An arginine projecting from a loop was the most distinctive residue of this site on a DUF551 domain-containing protein from Enterobacterales. The binder was an antibody Fv, with VH and VL each numbered sequentially rather than by an antibody scheme. All structures and binding effects described here were computed, not measured.

Target sequence: MNWIKCSERMPKHGQRVIIASVSGVTYGYYDDGRHLKKQVGKWYSGNRLLGEEATHWMPLPQPPEE

Starting design: VH: QVQLQQSGPELVKPGASVKMSCKASGYTSIAYSVGWVKQRTGQGLEWIGEIIPFFGRTYYNEKFKDKATLTADKSSNTAYMQLSSLTSEDSAVYFCAREDFATGEPYEYWGQGTTVTVSS VL: DIELTQSPASLSASVGETVTITCRASGNIYGVLAWYQQKQGKSPQLLVYKASNLADGVPSRFSGSGSGTQYSLKINSLQPEDFGSYYCQHFDSNFKSTFGGGTKLEIK

This is the structural model for those sequences.
């Protein structure tokens, strides 16, 4: 598993990924704020607005082939 | 289409424990959680807690942290809740519900409920 | 922790009426609010998520709105199948959740 630093490259808007933050590892996605006057991004896990920034992310594993 | 099948009703004595199950079928994603909800007859919904099986992470309502234990078996797509030291206050219907993190919809799939009756 | 207060606790209405149910949060929840319908003896069903998004298969007579601490579920032109109980729910940033106390919608 190879972590990608958010400081180097962010995931695409709405891309579902695994994220790491100071609170641990979970599923997440980044909303880049494209619908806002001042474009300020936020991290979500499912429908939860996270209270901290992700520091790293990785793509979700692909499902097994059938 | 995900379907959640819960284990059958339980009639138990005070002080006992019960373990109920919630089995998913029609599963299409690994990125999910299973939440558990209590409802006493004629009353509202109470959130008990949630498990994210892939990470083995559990989260509890403080009210239930000494009452409920959440576990899961990823290979069988089955989540479990154990209730301990049962009293009459634990008589209720217990639902499982599933969130798929890919959709961002909260509890979009619900089990049919497991009725627990605690009687002397 | 966030507390959710629903009002009214119960409501009587006739088929064809429009009703509004409210959910007040004890602090800002930033639109992270869901609405569920539960018919007597059945499991809850998701209606609305993130305050205003209609879940798949939910009739357009249902709508959600609100921001900050004040949220509402509106049901236009009530149908017989709309009678039952309604609950709001919030998921917080610590992966904990809470439900409102519920609103029972009864036929007049």
């Amino acid at each position: 598993m190879n972590w990608i630093k958010c400081s180097e490259r962010m995931p695409k808007h709405g891309q579902r990924v695994i994220i790491a933050s100071v609170s641990g590892v979970t599923y997440g996605y980044y909303d880049d704020g494209r619908h806002l006057k001042k474009q300020v991004g936020k991290w979500y896990s499912g429908n939860r607005l996270l209270g901290e920034e992700a520091t790293h992310w990785m793509p979700l594993p692909q499902p097994p082939e059938e | 289409q995900v379907q959640l099948q819960q284990s059958g009703p339980e009639l138990v004595k005070p002080g006992a424990s019960v373990k109920m199950s919630c089995k998913a079928s029609g599963y299409t994603s690994i990125a999910y959680s299973v939440g558990w909800v209590k409802q006493r007859t004629g009353q509202g919904l109470e959130w008990i807690g949630e498990i994210i099986p892939f990470f083995g992470r559990t989260y509890y309502n403080e009210k239930f942290k000494d009452k409920a234990t959440l576990t899961a078996d990823k290979s069988s797509n089955t989540a479990y809740m154990q209730l301990s030291s049962l009293t009459s206050e634990d008589s209720a219907v217990y639902f499982c519900a599933r969130e798929d993190f890919a959709t961002g919809e909260p509890y979009e799939y619900w089990g049919q409920g497991t009725t627990v009756t605690v009687s002397s | 922790d966030i507390e959710l207060t629903q009002s009214p606790a119960s409501l009587s209405a006739s088929v064809g009426e429009t009703v509004t149910i409210t959910c007040r949060a004890s602090g800002n929840i930033y639109g992270v609010l869901a609405w569920y319908q539960q018919k007597q003896g059945k499991s809850p069903q998701l209606l609305v998520y993130k305050a205003s998004n209609l879940a798949d298969g939910v009739p357009s007579r249902f709508s959600g709105s609100g921001s900050g601490t004040q949220y509402s579920l509106k049901i236009n032109s009530l149908q017989p199948e709309d009678f039952g109980s309604y609950y709001c729910q919030h998921f917080d940033s610590n992966f904990k959740s809470t439900f409102g106390g519920g609103t029972k919608l009864e036929i007049k």

That arginine, target Arg48, began in salt bridges with VH Glu50 and VH Glu99, with VL Phe91 and VL Phe95 packed against it. On a nearby strand, target Tyr27 lay among the VH loops. Below, binder residues are marked VH or VL, and unmarked numbered residues belong to the target.

Following the mutation of VL Phe95 to Thr, the complex showed impaired predicted binding. In CDR-L3, the ring had reached Thr26, Ser45, Arg48 and Leu50. Threonine kept only Arg48, adding a hydrogen bond from its own backbone. Elsewhere, VH Ala102 lost its bond to Arg16, and VL Lys50 left Tyr44. The new bond apparently could not repay these losses, and the starting sequence remained the working design.

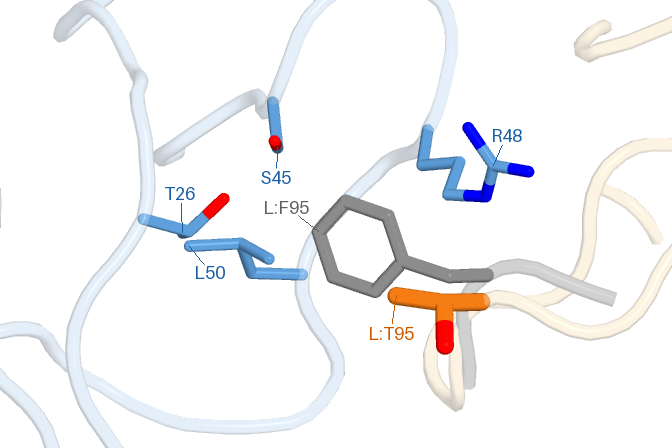
VL Phe95 to Thr, with the old side chain gray, the new one orange, and target Thr26, Ser45, Arg48 and Leu50 blue. Each close-up shows one of several predicted models, with close polar atoms joined by dashes; the description keeps to bonds found in a majority of the models.

For this binder, VH Phe55 to Ser greatly hindered predicted binding. This CDR-H2 phenylalanine had covered Ile18, Val25, Thr26 and Tyr27, a largely nonpolar patch on the target's strands. The variant could not be placed reliably, probably because a small polar side chain left that patch bare.

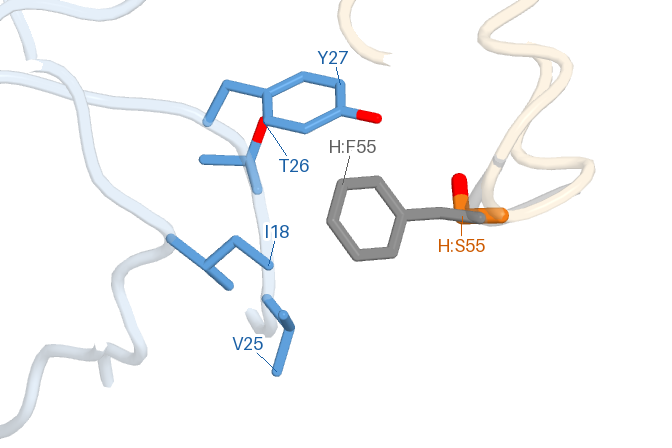
VH Phe55 to Ser, overlaid on the earlier pose, beside target Ile18, Val25, Thr26 and Tyr27.

When VL Phe95 to Asp was introduced, binding was predicted to weaken sharply. No dependable pose emerged. Although aspartate can pair with arginine, Arg48 already had acidic partners, and the mutation presumably put charge where the ring had supplied nonpolar packing.

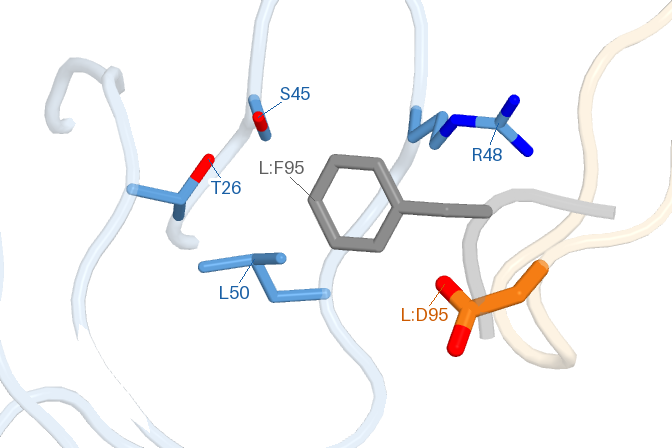
VL Phe95 to Asp beside target Thr26, Ser45, Arg48 and Leu50.

Following VH Phe55 to Thr, modelled binding was severely impaired, and the binding mode was again uncertain. Threonine has a methyl group that serine lacks, but this seemed a poor substitute for a ring spanning the surface around Ile18 and Val25.

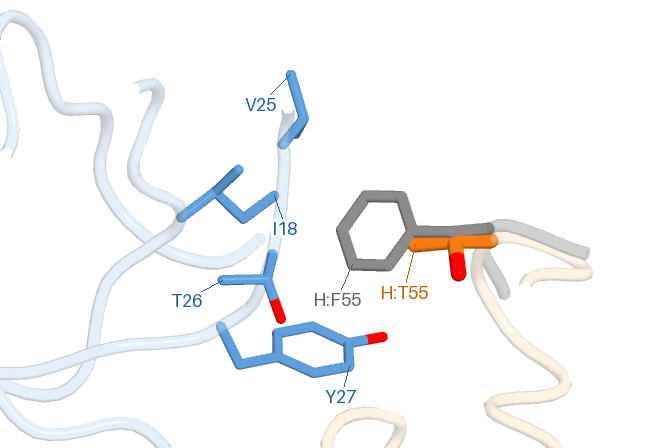
VH Phe55 to Thr, overlaid on the earlier pose, near target Ile18, Val25, Thr26 and Tyr27.

In the next round, VH Phe101 to Thr hindered predicted binding. The CDR-H3 ring had rested against Tyr27, Ser45 and Gly46, bridging strand and loop. Threonine was probably too short to do so, though there was no trustworthy pose to confirm it.

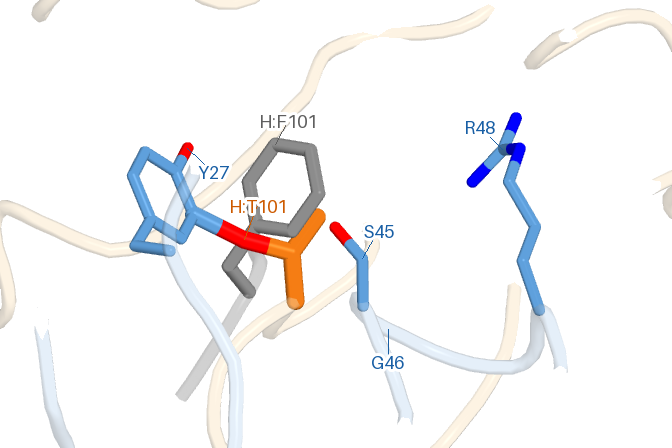
VH Phe101 to Thr with target Tyr27, Ser45, Gly46 and Arg48.

When VH Gly104 to Tyr was introduced, computed binding weakened. This CDR-H3 glycine had only grazed Arg16, Gly46 and Asn47. Tyrosine packed against Arg16 and Tyr29, hydrogen-bonded to Arg16, and bonded through its backbone to Asn47. These gains did not explain the result: a richer set of contacts need not make a better design.

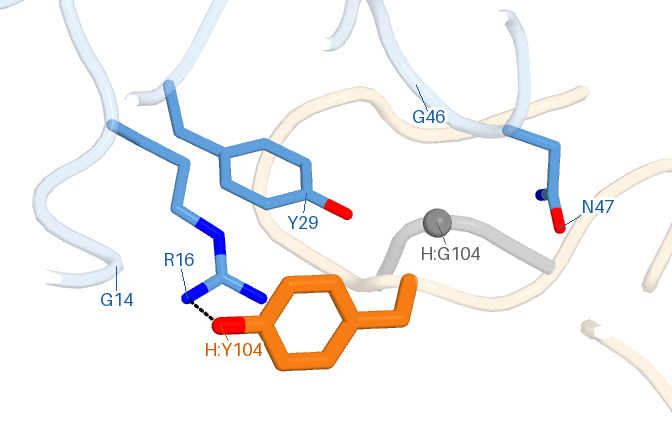
VH Gly104 to Tyr with target Arg16, Tyr29, Gly46 and Asn47.

Following VH Phe101 to Tyr, predicted binding was essentially unchanged. The ring retained Tyr27, Ser45 and Gly46 and added a hydrogen bond to Arg48. Meanwhile VH Ala31 gained Leu60 and VL Ser93 lost Leu50. Taken with the threonine variant, this suggested that the ring mattered more than a hydroxyl. The working design kept phenylalanine.

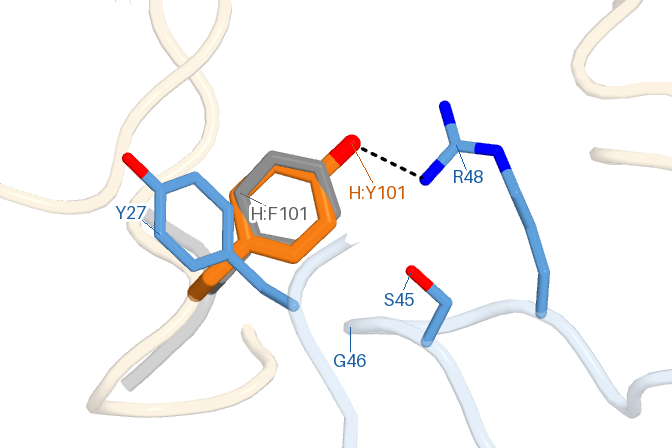
VH Phe101 to Tyr among target Tyr27, Ser45, Gly46 and Arg48.

For this binder, combining VH Ala31 to Val, VH Tyr32 to Gln and VH Thr103 to Ser greatly hindered predicted binding. In CDR-H1, the alanine had sat against Tyr27 and the tyrosine had brushed it, while the CDR-H3 threonine had just reached Arg16. Valine may have crowded Tyr27, but the geometry was unresolved and no single mutation could be blamed.

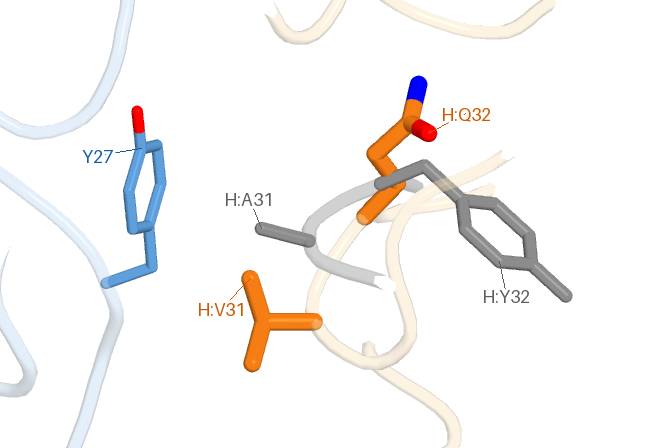
VH Ala31 to Val and VH Tyr32 to Gln beside target Tyr27.

When VH Phe101 to Tyr, VH Gly104 to Tyr and VL Ser93 to Trp were introduced together, modelled binding fell steeply, leaving no reliable pose. Alone, the first had been neutral and the second unfavorable. The third replaced a small CDR-L3 residue lying against Leu50. Their combined bulk may have been excessive, but the tryptophan's share was unknown.

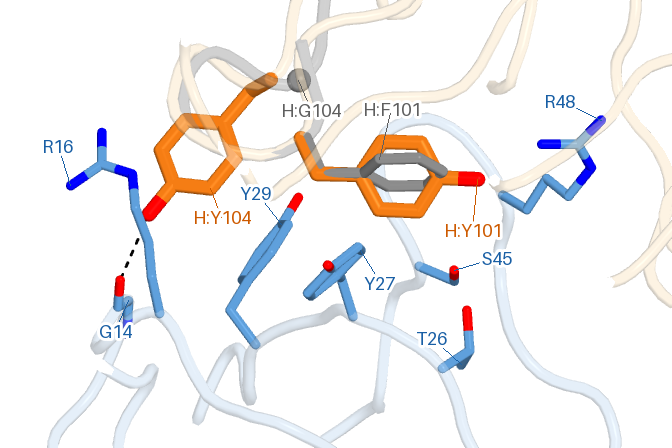
VH Phe101 to Tyr and VH Gly104 to Tyr near target Arg16, Tyr27, Tyr29 and Arg48.

Following VL Lys50 to Tyr, the complex showed impaired predicted binding. From CDR-L2, lysine had hydrogen-bonded to Tyr29 and lain along Tyr44 and Asn47. A rigid ring perhaps could not follow the same path, although the variant's placement was too uncertain to tell.

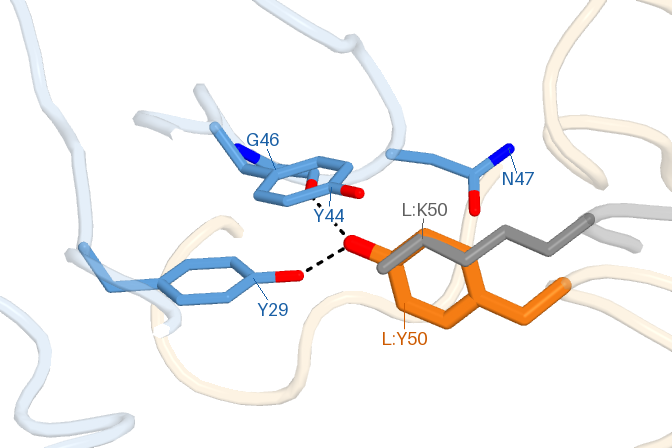
VL Lys50 to Tyr with target Tyr29, Tyr44, Gly46 and Asn47.

For this binder, VH Ala102 to Leu helped predicted binding. This CDR-H3 position kept its backbone hydrogen bond to Arg16, and the longer side chain now packed against that residue too. Arginine has a hydrocarbon stem beneath its charged tip, which plausibly suited leucine. The mutation entered the working design.

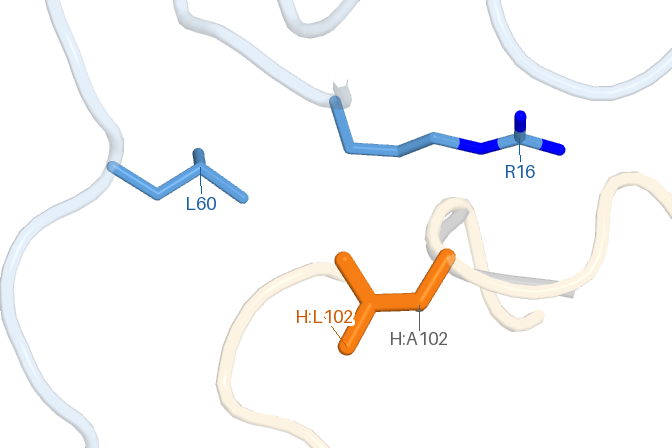
VH Ala102 to Leu near target Arg16 and Leu60.

When VH Pro106 to Gly, VL Tyr49 to Arg and VL Ser93 to Leu were added to that design, binding was predicted to weaken greatly. The CDR-H3 proline had rested on Asn47, the framework tyrosine had skimmed it, and the serine had met Leu50. No convincing arrangement was found. Glycine may have loosened the loop, but the mutations' effects could not be separated.

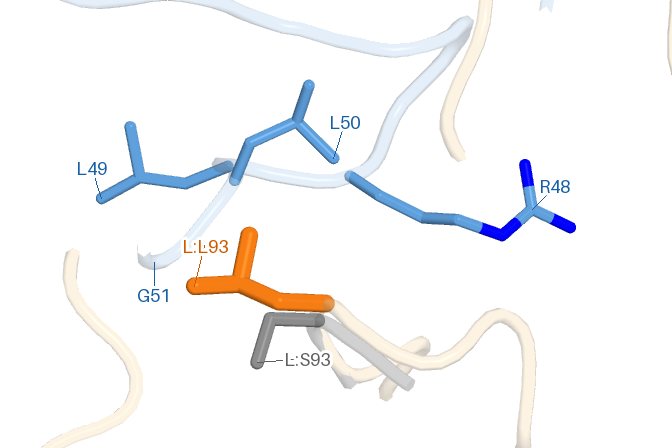
VL Ser93 to Leu, overlaid on the earlier pose, beside target Arg48, Leu49, Leu50 and Gly51.

Following VL Phe95 to Leu, computed binding was impaired. Leucine held Arg48 but gave up Thr26, Ser45 and Leu50. VL Ser93 also lost Leu50, while VH Arg57 gained a bond to the Ser23 backbone. With threonine and aspartate also disfavored, the position seemed to need the ring's breadth as well as its nonpolar character.

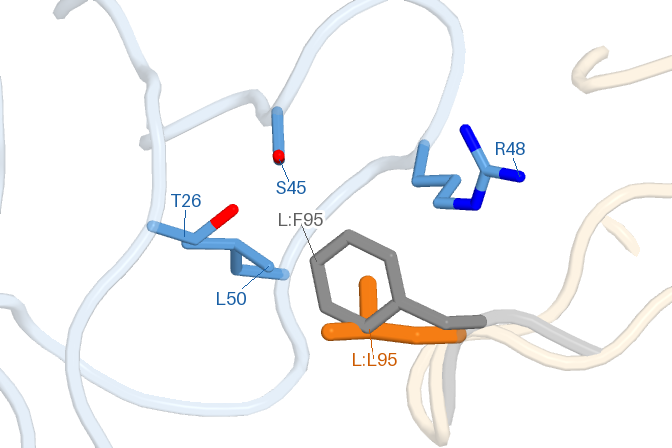
VL Phe95 to Leu among target Thr26, Ser45, Arg48 and Leu50.

For this binder, VH Arg57 to Glu hindered predicted binding. This CDR-H2 arginine had bonded to the Val25 backbone at the start, but in the working design it only brushed Ser23, Gly24 and Val25. Glutamate made no lasting contact, perhaps because its negative charge was a poor match for backbone carbonyls.

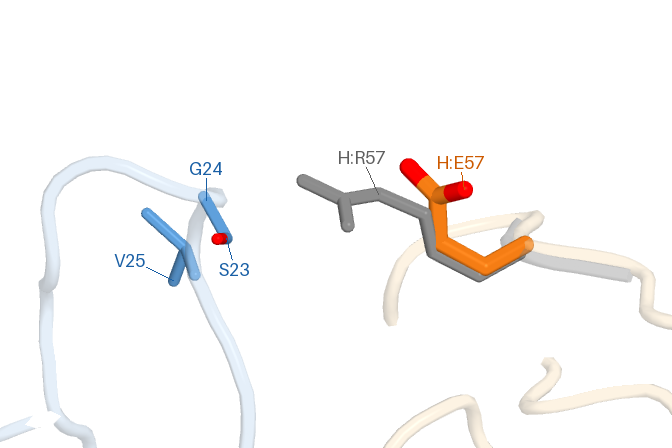
VH Arg57 to Glu beside target Ser23, Gly24 and Val25.

When VH Arg57 to Asn, VH Gly104 to Ile and VH Glu105 to Lys were introduced together, binding was predicted to improve. Asparagine hydrogen-bonded to the Val25 backbone. Isoleucine packed against Arg16, Tyr29 and Gly46, where glycine had offered little. The new lysine grazed Asn47, whereas glutamate had lacked a steady partner, and VL Lys50 lost its packing on Asn47. The new bond and packing were plausible contributors, but neither was isolated, and tyrosine at VH 104 had added contacts without benefit. All three mutations were carried forward.

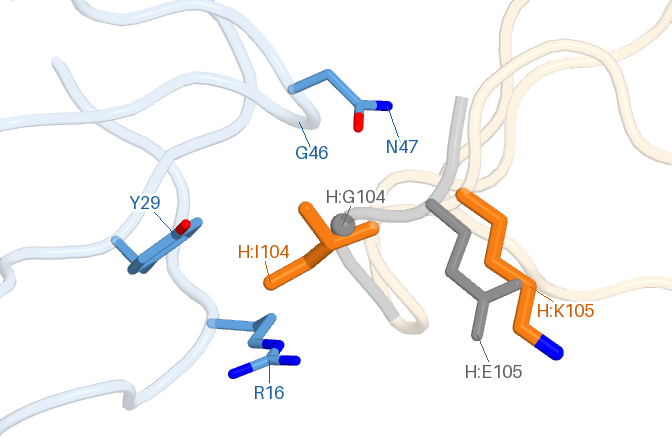
VH Gly104 to Ile and VH Glu105 to Lys with target Arg16, Tyr29, Gly46 and Asn47.

Following VL Val32 to Leu, the complex showed improved predicted binding. In CDR-L1, valine had touched Asn47, whereas leucine lay against Arg48 and Leu49. VL Phe91 picked up packing on Asn47 as VH Ile104 lost it. The extra reach probably gave a closer fit along the target loop, and leucine joined the working design.

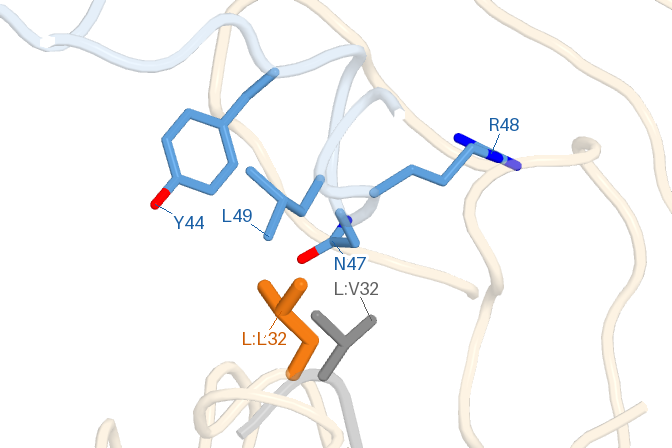
VL Val32 to Leu near target Tyr44, Asn47, Arg48 and Leu49.

For this binder, VL Tyr30 to Asp was predicted to be roughly binding-neutral. The CDR-L1 tyrosine had leaned on Leu49, which aspartate scarcely reached, so that contact apparently contributed little. The mutation was not kept.

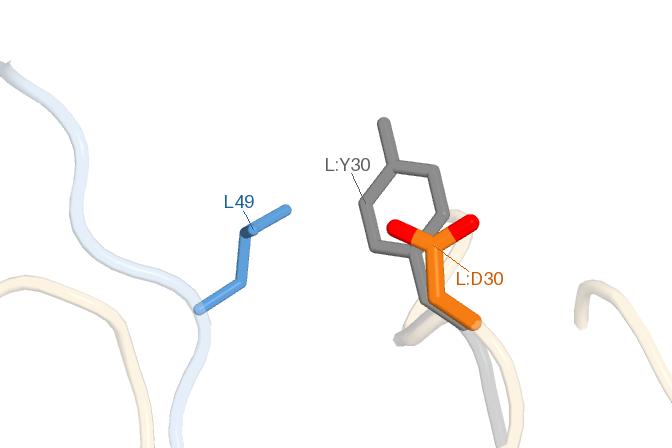
VL Tyr30 to Asp beside target Leu49.

The best design overall carried VH Arg57 to Asn, VH Ala102 to Leu, VH Gly104 to Ile, VH Glu105 to Lys and VL Val32 to Leu. Its predicted binding was far better than the starting design's, with moderate confidence in the modelled interface.

Final design: VH: QVQLQQSGPELVKPGASVKMSCKASGYTSIAYSVGWVKQRTGQGLEWIGEIIPFFGNTYYNEKFKDKATLTADKSSNTAYMQLSSLTSEDSAVYFCAREDFLTIKPYEYWGQGTTVTVSS VL: DIELTQSPASLSASVGETVTITCRASGNIYGLLAWYQQKQGKSPQLLVYKASNLADGVPSRFSGSGSGTQYSLKINSLQPEDFGSYYCQHFDSNFKSTFGGGTKLEIK

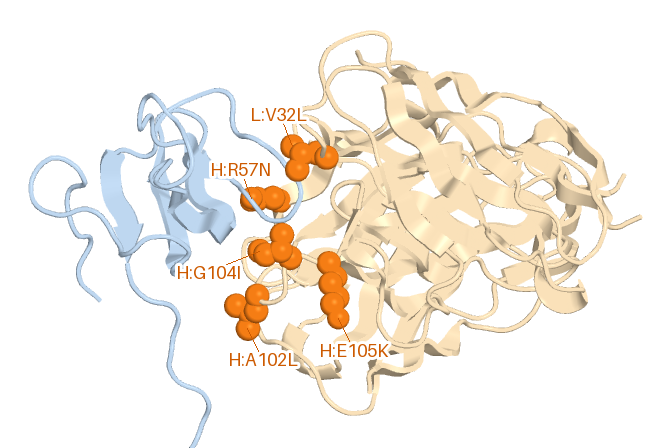
The whole final complex, with the target pale blue, the binder pale orange, and side chains that differ from the start as orange spheres.

Against this target, the predictions favored an aromatic core: VH Phe55 over the strand patch, phenylalanine or tyrosine at VH 101 between Tyr27 and the loop, and VL Phe95 beside Arg48. VH Glu50 and VH Glu99 supplied that arginine's salt bridges, though neither was varied. Around this core, they favored leucine at VH 102 against Arg16 and at VL 32 against Arg48 and Leu49. Asparagine at VH 57, isoleucine at VH 104 and lysine at VH 105 were favored as a set. The predictions argued against smaller, nonaromatic replacements for the core rings, glutamate at VH 57, and tyrosine at VH 104 or VL 50.